Side-chain swaps in a minibinder against a Fusobacterium PTS EIIA component

A tyrosine on a loop is the landmark of this site on the ascorbate-specific PTS system EIIA component from Fusobacterium. Around it lie hydrophobic side chains, a histidine, an arginine and several glutamates. Every structure here is computed, and each change in binding reflects how a prediction model scores that variant's interface, with nothing measured.

Target: MLKNAVKGRVNIVENVNDWKEAITLAAKPLVEDGSVENSYIDAMIANVNKFGTYIVIAPKVAMPHSRPEDGVNKNCVSLLKVNEGVLFEGEEEKVYVFFVLGAVNSDSHIETLMELMELIEDEEKIDEIIEAGNVQEIMDLI

Starting binder, 87 residues: SEEEEREERAREVYLRFLRAVAVALMGGRRSRGLPLPSEEDFVEVLKEPIDFMPPFVREEARRELEELLEEYREEERRRREEEERRR

In silico complex, binder last:
């Protein structure tokens, strides 16, 4: 379930220098717990440089990801909220919520992905997450 | 059965994910004026996650990619026609 999957991997920061730092900070808990390697961060950044902002899949939300062979050891997801938002090059609206996703082709991750997609598509819920003042408030919304 | 319902939900989720990425690549929801990726890049981005889907989804995901590619070509055509009208 999504709530259990992100537990201990939800963070809030006031601001970041750019989208690269946002991806790096969002992925940091997953590197620390062994779910992904540092090379996965490099791969996600390289993907955005190569393909553009394809990871911004809904208003205010990005879902950075890459291939399992780029450094995913187990299914994982993290959440970073950037209070001041991040403006990607060429975009007119800021992104506030970053879900880093790592998948190793497992059926056990399907329900987590279903919940994540439903959350991302719920604009009111995303706005509540953006307005949250602490991690526990975010956890209560998921 | 529960297995059949779970597989159907999984199929739906993976196909919605592919569509969300395709829409993001085409810039239709968030920003006017973002350039379309090349057709080659569009296909590359969408093909890679398919290889990591459960086997029971892959064939349907490939068919969805073909449909999304047609949508991309329609959008590319639309933008080209708009530029021609502007001279």
């Amino acid at each position: 379930m999504l709530k259990n999957a992100v537990k201990g991997r939800v963070n809030i920061v006031e601001n970041v220098n750019d989208w690269k730092e946002a991806i790096t900070l969002a992925a940091k808990p997953l590197v620390e717990d062994g779910s992904v390697e540092n090379s996965y961060i490099d791969a996600m950044i390289a993907n955005v440089n190569k393909f553009g902002t394809y990871i911004v899949i809904a208003p205010k939300v990005a879902m950075p990801h890459s291939r399992p062979e780029d450094g995913v050891n187990k299914n994982c997801v993290s959440l970073l909220k950037v209070n001041e938002g991040v403006l990607f090059e060429g975009e007119e609206e800021k992104v506030y919520v970053f879900f880093v996703l790592g998948a190793v082709n497992s059926d056990s991750h399907i329900e987590t992905l279903m919940e994540l997609m439903e959350l991302i598509e719920d604009e009111e819920k995303i706005d509540e997450i953006i307005e949250a003042g602490n991690v526990q408030e975010i956890m209560d919304l998921i | 059965s529960e297995e059949e319902e779970r597989e159907e939900r999984a199929r739906e989720v993976y196909l919605r994910f592919l569509r969300a990425v395709a829409v993001a690549l085409m810039g239709g929801r968030r920003s006017r004026g973002l350039p379309l990726p090349s057709e080659e890049d569009f296909v590359e981005v969408l093909k890679e996650p398919i290889d990591f889907m459960p086997p029971f989804v892959r064939e349907e995901a490939r068919r969805e990619l073909e449909e999304l590619l047609e949508e991309y070509r329609e959008e590319e055509r639309r933008r080209r026609e708009e530029e021609e009208r502007r001279r």

The binder's first helix runs from target Ile110 and Met114 to that tyrosine, Tyr54. A loop then passes target Gly90 and Glu91, and the second helix meets target Lys50, Phe51, Arg67 and Pro68. Each mutant is compared with the working design, the best so far, which begins as this sequence.

R58H leaves predicted binding about the same. In the binder's third helix, neither arginine nor histidine holds a steady contact with the target, so the swap has little to alter. Arg58 stays.

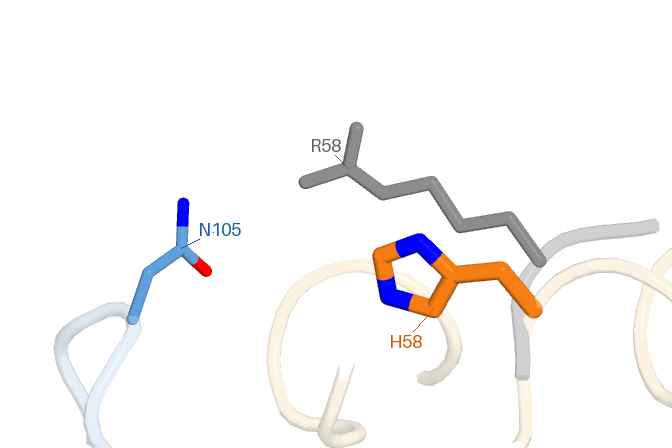
R58H near target Asn105, with the old side chain gray, the new one orange and target residues blue. Throughout, dashed lines are the polar contacts of just the one model drawn; the description keeps to bonds found in a majority of the models.

R6F/V23K/R32P is level by the score and is not kept. In the first helix, Arg6 only grazes target Asp107 and Ile110, whereas phenylalanine lies against Ile110, Glu111 and Met114. Position 23 stays off the target, and loop position 32 remains marginal. Binder Val13 also loses target Leu113, so gains and losses may cancel.

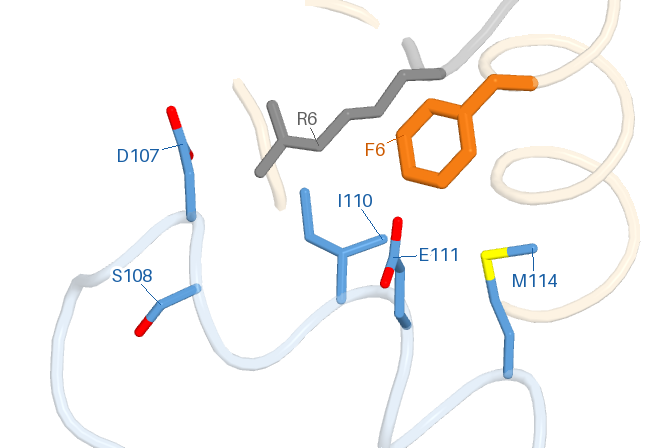
R6F with target Asp107, Ser108, Ile110, Glu111 and Met114.

S31K/P49E is predicted to improve binding and becomes the working design. The loop gives up Ser31's hydrogen bond to the target's Gly90 backbone, and lysine finds no steady partner. In the second helix, Pro49 made no lasting contact, but glutamate reaches target His65 and hydrogen bonds to it. A carboxylate suits a histidine ring, making Glu49 the likelier contributor, though the swaps come together. Binder Phe17 and Ala20 also pick up target Ile57.

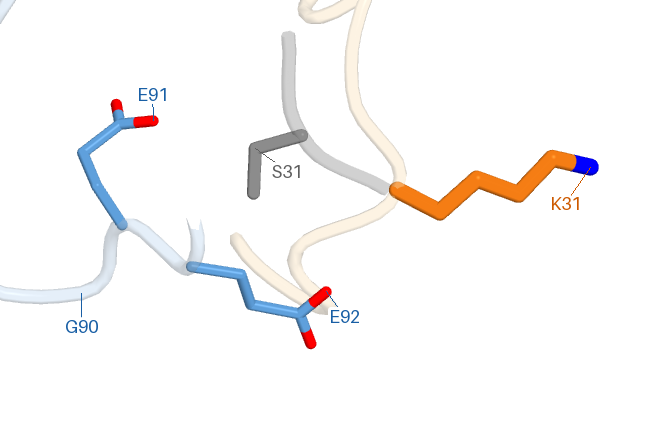
S31K with target Gly90, Glu91 and Glu92.

R6L/F17T/R30E is inferior by the score and is dropped. Phe17, midway along the first helix, spans target Ile57, Met63 and Met117, while the small threonine keeps only Met117. Glutamate at 30 forfeits a salt bridge to target Glu91 and puts negative charge near an acidic loop. Either loss could outweigh Leu6's new contact with target Met114.

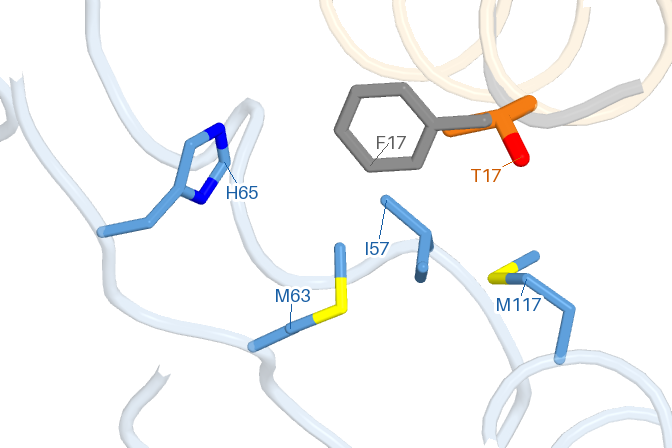
F17T with target Ile57, Met63, His65 and Met117.

R6F alone is favored by the calculation and is carried forward. The ring again replaces a glancing arginine contact, settling against target Ile110, Glu111 and Met114, and binder Phe56 joins in at Ile110. Covering this largely nonpolar helix surface probably explains the gain. Earlier, the companion swaps or the different background may have masked it.

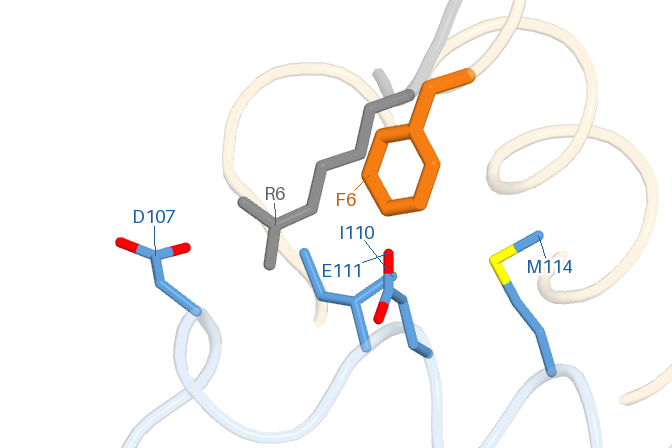
R6F with target Asp107, Ile110, Glu111 and Met114.

D41N/E48Q/F52D, all in the second helix, is expected to enhance affinity and becomes the working design. Asn41 keeps target Phe51 and adds a hydrogen bond to the Lys50 backbone, which an amide can donate and a carboxylate cannot. Gln48 remains peripheral. Position 52 trades contacts with target Pro68, Ala103, Asn105 and Ser106 for a salt bridge to Arg67, despite the nearby Glu69. Binder Arg58 now hydrogen bonds to target Ser106, and Phe17 reaches His65. No single swap can claim the gain.

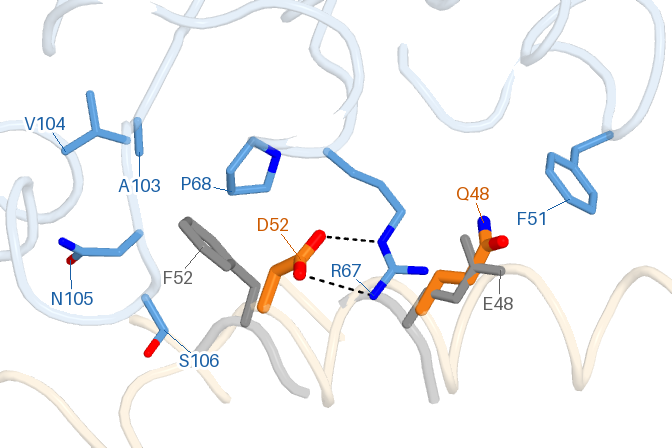
F52D and E48Q with target Phe51, Arg67, Pro68 and Ala103 through Ser106.

A24P is computed to be neutral. Both small, nonpolar side chains rest on target Tyr54 from late in the first helix. Binder Leu25 gains target Gly52 while Phe17 loses Ile57, which looks like an even trade. Ala24 stays.

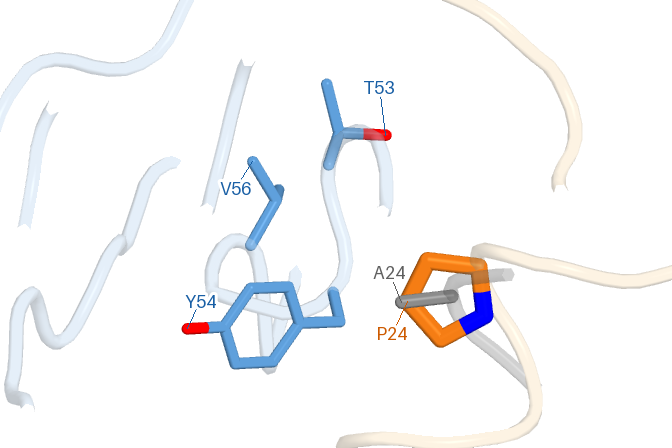
A24P with target Thr53, Tyr54 and Val56.

R30Y makes no real difference to predicted affinity. Arginine forms a salt bridge with target Glu93, while tyrosine hydrogen bonds to the backbone of target Val56, Ile57 and Ala58 and leans on Pro59. The binder's loop apparently has alternative ways to sit, of similar worth. Arg30 is retained.

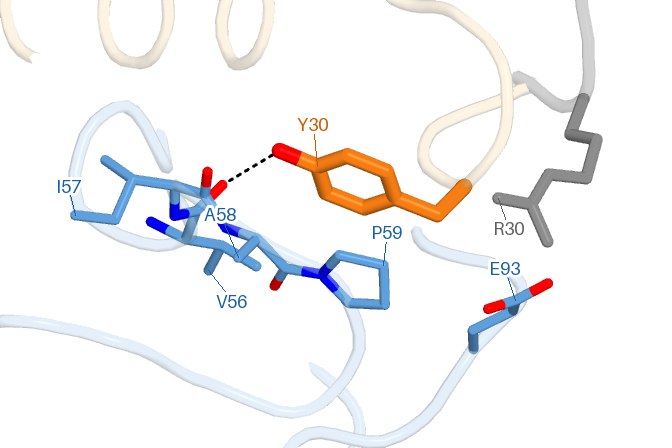
R30Y with target Val56, Ile57, Ala58, Pro59 and Glu93, the old binder laid onto the new pose.

L34A/D51N/P54A is predicted to impair binding and is discarded. Both alanines loosen nonpolar contacts made by binder loops: Leu34 against target Gly90, and Pro54 against target Ile110. Losing proline may also make its loop more flexible. Position 51 only skims target Arg67 in either form, so the alanines are the likelier cause.

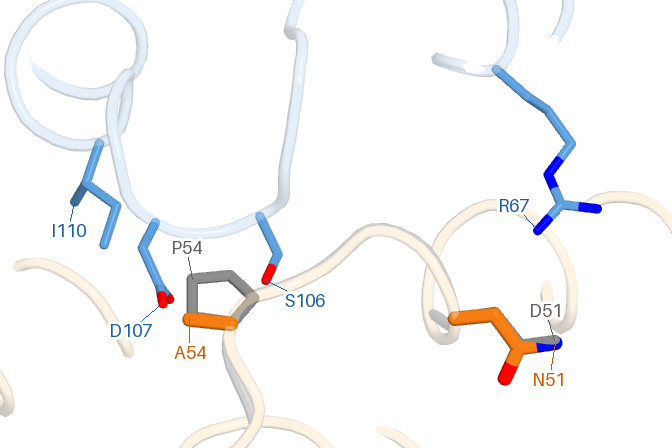
P54A and D51N with target Arg67, Ser106, Asp107 and Ile110.

A20V/D52N/P54K is disfavored by the calculation and is not adopted. Valine keeps alanine's contact with target Ile57, but neutral Asn52 gives up the salt bridge to target Arg67. Lys54 pairs with target Asp107 and leaves Ile110, while binder Phe6 slips off Glu111 and Met114. The new charge pair evidently cannot cover these losses.

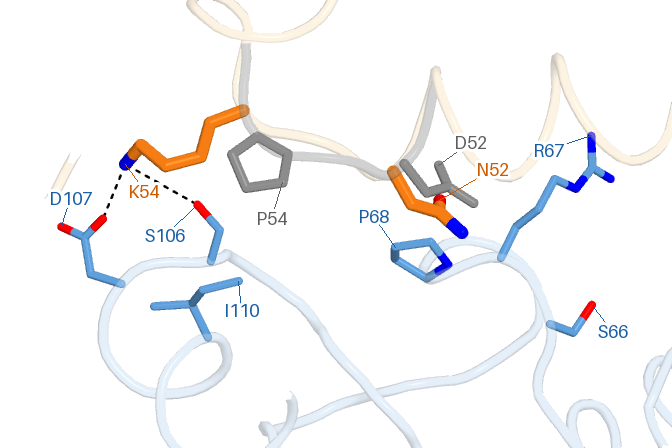
P54K and D52N with target Ser66, Arg67, Pro68, Ser106, Asp107 and Ile110.

F6I/E49L is expected to reduce affinity greatly and is rejected. Isoleucine is hydrophobic but shorter than phenylalanine, and it makes no steady contact with the target's Ile110 and Met114 patch. Leucine cannot hydrogen bond to target His65 and scarcely reaches it. Separate parts of the interface give way at once, so their shares of the drop are unknown.

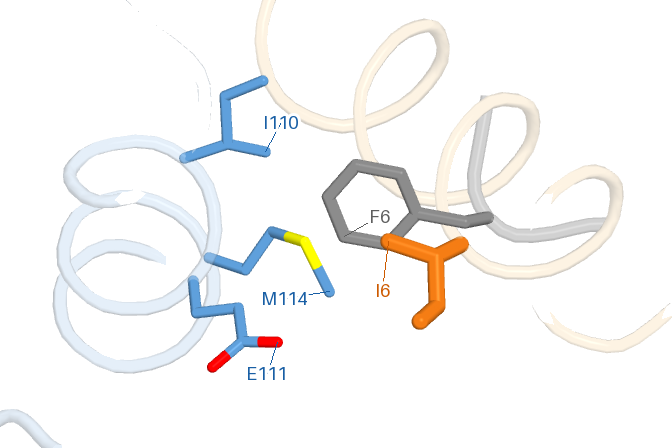
F6I with target Ile110, Glu111 and Met114.

F6K/V21A/D52E scores on a par with the working design, which stands. Lys6 loses the ring's contacts, Ala21 still meets target Tyr54, and Glu52 stays close to target Glu69 without bridging to Arg67. The contacts do not explain why this costs so little. Neither Phe6 nor that salt bridge seems indispensable, which points tentatively to E49L in the preceding drop.

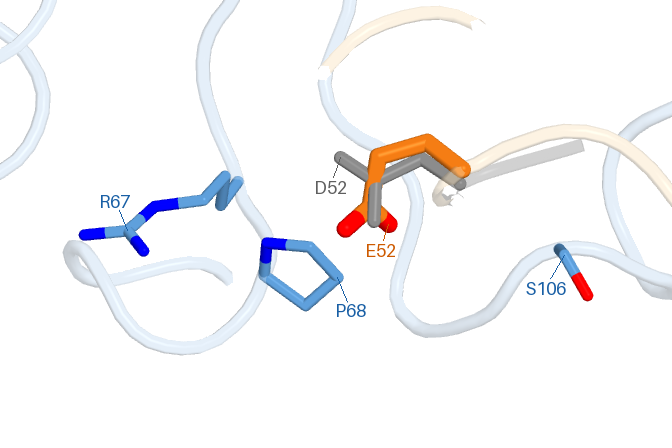
D52E with target Arg67, Pro68 and Ser106.

M26I/P37V/Q48E is neither favored nor disfavored by the calculation and is set aside. Position 26 stays clear of the target, and Val37, in the loop, makes firmer contact with target Phe51 than proline does. Position 48 brushes target Phe51 and Arg67 whether charged or not, suggesting that E48Q added little earlier.

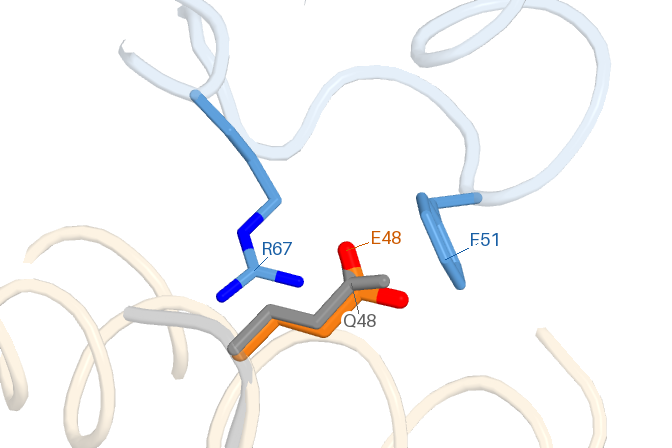
Q48E with target Phe51 and Arg67.

V21F/E44Y is computed to be unfavorable and is dropped. Valine touches only target Tyr54, whereas Phe21 also reaches Ile57, Met63 and His65. Binder Phe17 loses His65, so the rings may compete for space. Tyr44 keeps target Phe51 but sacrifices glutamate's salt bridge to Lys50, and binder Asn41 loses its hydrogen bond there. Wider aromatic contact does not pay in this combination.

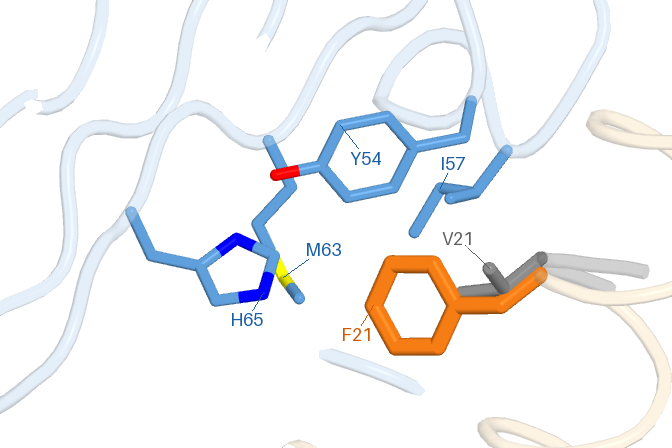
V21F with target Tyr54, Ile57, Met63 and His65.

N41E/E44R/D52F is far inferior by the score and is rejected. Glu41 cannot donate the hydrogen bond to the target's Lys50 backbone and also leaves Phe51. Arg44 puts a positive charge where an acid paired with that lysine. Phe52 returns to target Pro68, Ala103 and Asn105 at the expense of the Arg67 salt bridge. Stripping so much polar pairing from the second helix probably explains the large drop.

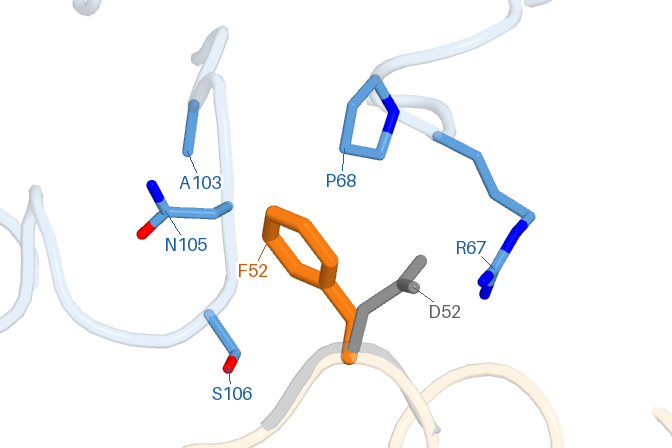
D52F with target Arg67, Pro68, Ala103, Asn105 and Ser106.

K31S leaves expected affinity essentially unchanged, so lysine stays. In the working design Lys31 now forms a salt bridge with target Glu91, and serine substitutes a hydrogen bond to the same residue. This isolated reversal supports Glu49 as the useful half of S31K/P49E, though the background has changed. Binder Asn41 also loses its backbone hydrogen bond without evident cost.

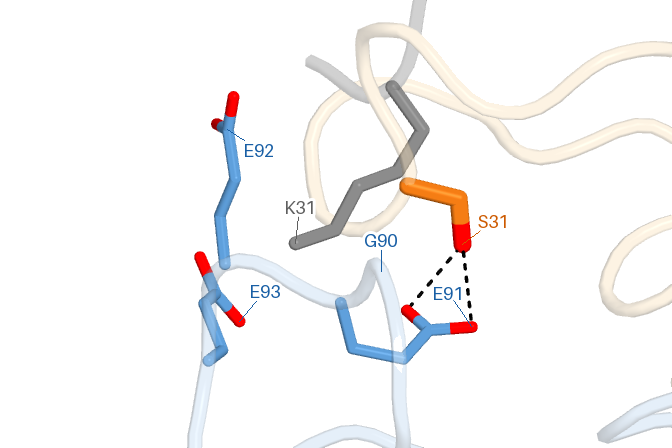
K31S with target Gly90, Glu91, Glu92 and Glu93.

K31R/P37E/D52Y is predicted to weaken binding and is not kept. Arg31 fails to hold target Glu91, and Glu37 merely skirts target Lys50 and Phe51. Tyr52 lies against target Arg67 and Pro68 and hydrogen bonds to Glu69, but the salt bridge is gone. Every mutant that removes the negative charge at 52 is disfavored, although each carries other swaps too.

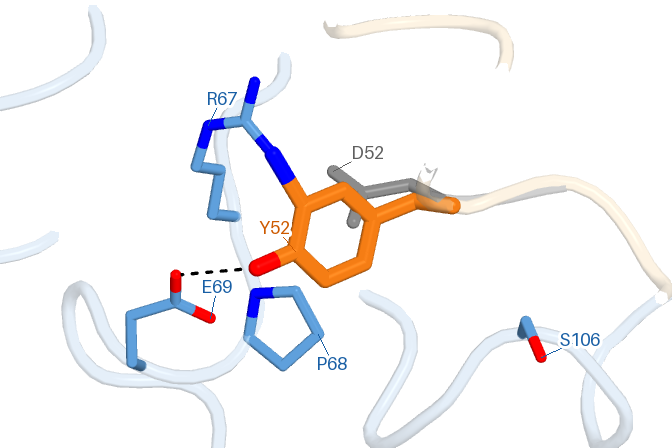
D52Y with target Arg67, Pro68, Glu69 and Ser106.

The best design overall is R6F/S31K/D41N/E48Q/P49E/F52D, far superior to the start by the score and with a confidently predicted interface.

Final binder: SEEEEFEERAREVYLRFLRAVAVALMGGRRKRGLPLPSEENFVEVLKQEIDDMPPFVREEARRELEELLEEYREEERRRREEEERRR

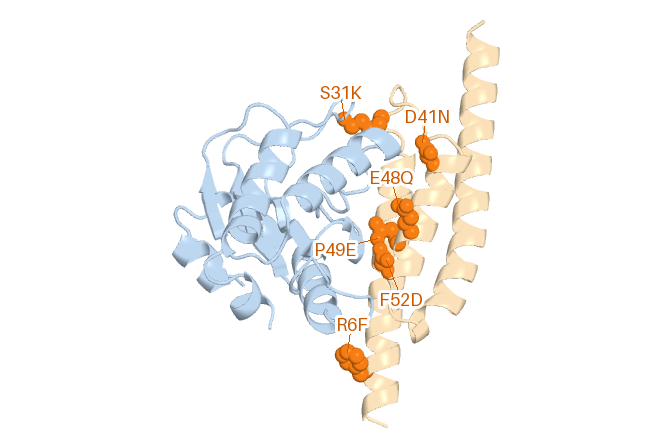
The final complex, with the target pale blue, the binder pale orange and the side chains that differ from the start as orange spheres.

The predictions favor a largely nonpolar first helix along the target's hydrophobic surface. Binder Phe17 covers target Ile57, Met63, His65 and Met117, and compact residues at 21 and 24 meet Tyr54. Phe6 over target Ile110 and Met114 is the one gain shown by a lone swap, although a mutant with lysine there holds level. Binder Pro54 against target Ile110 and Leu34 against Gly90 also look worth keeping.

On the second helix, the predictions favor polar partners: Glu49 for target His65, Glu44 for Lys50, Asn41 beside Lys50 and Phe51, and an acid at 52 near Arg67. Binder positions 30 and 31 are more forgiving, accepting tyrosine and serine respectively. Judging from combined swaps, the things to avoid are shrinking Phe17, crowding it with a ring at 21, replacing Pro54, putting an acid at 30 beside the target's glutamates, and removing the negative charge at 44, 49 or 52.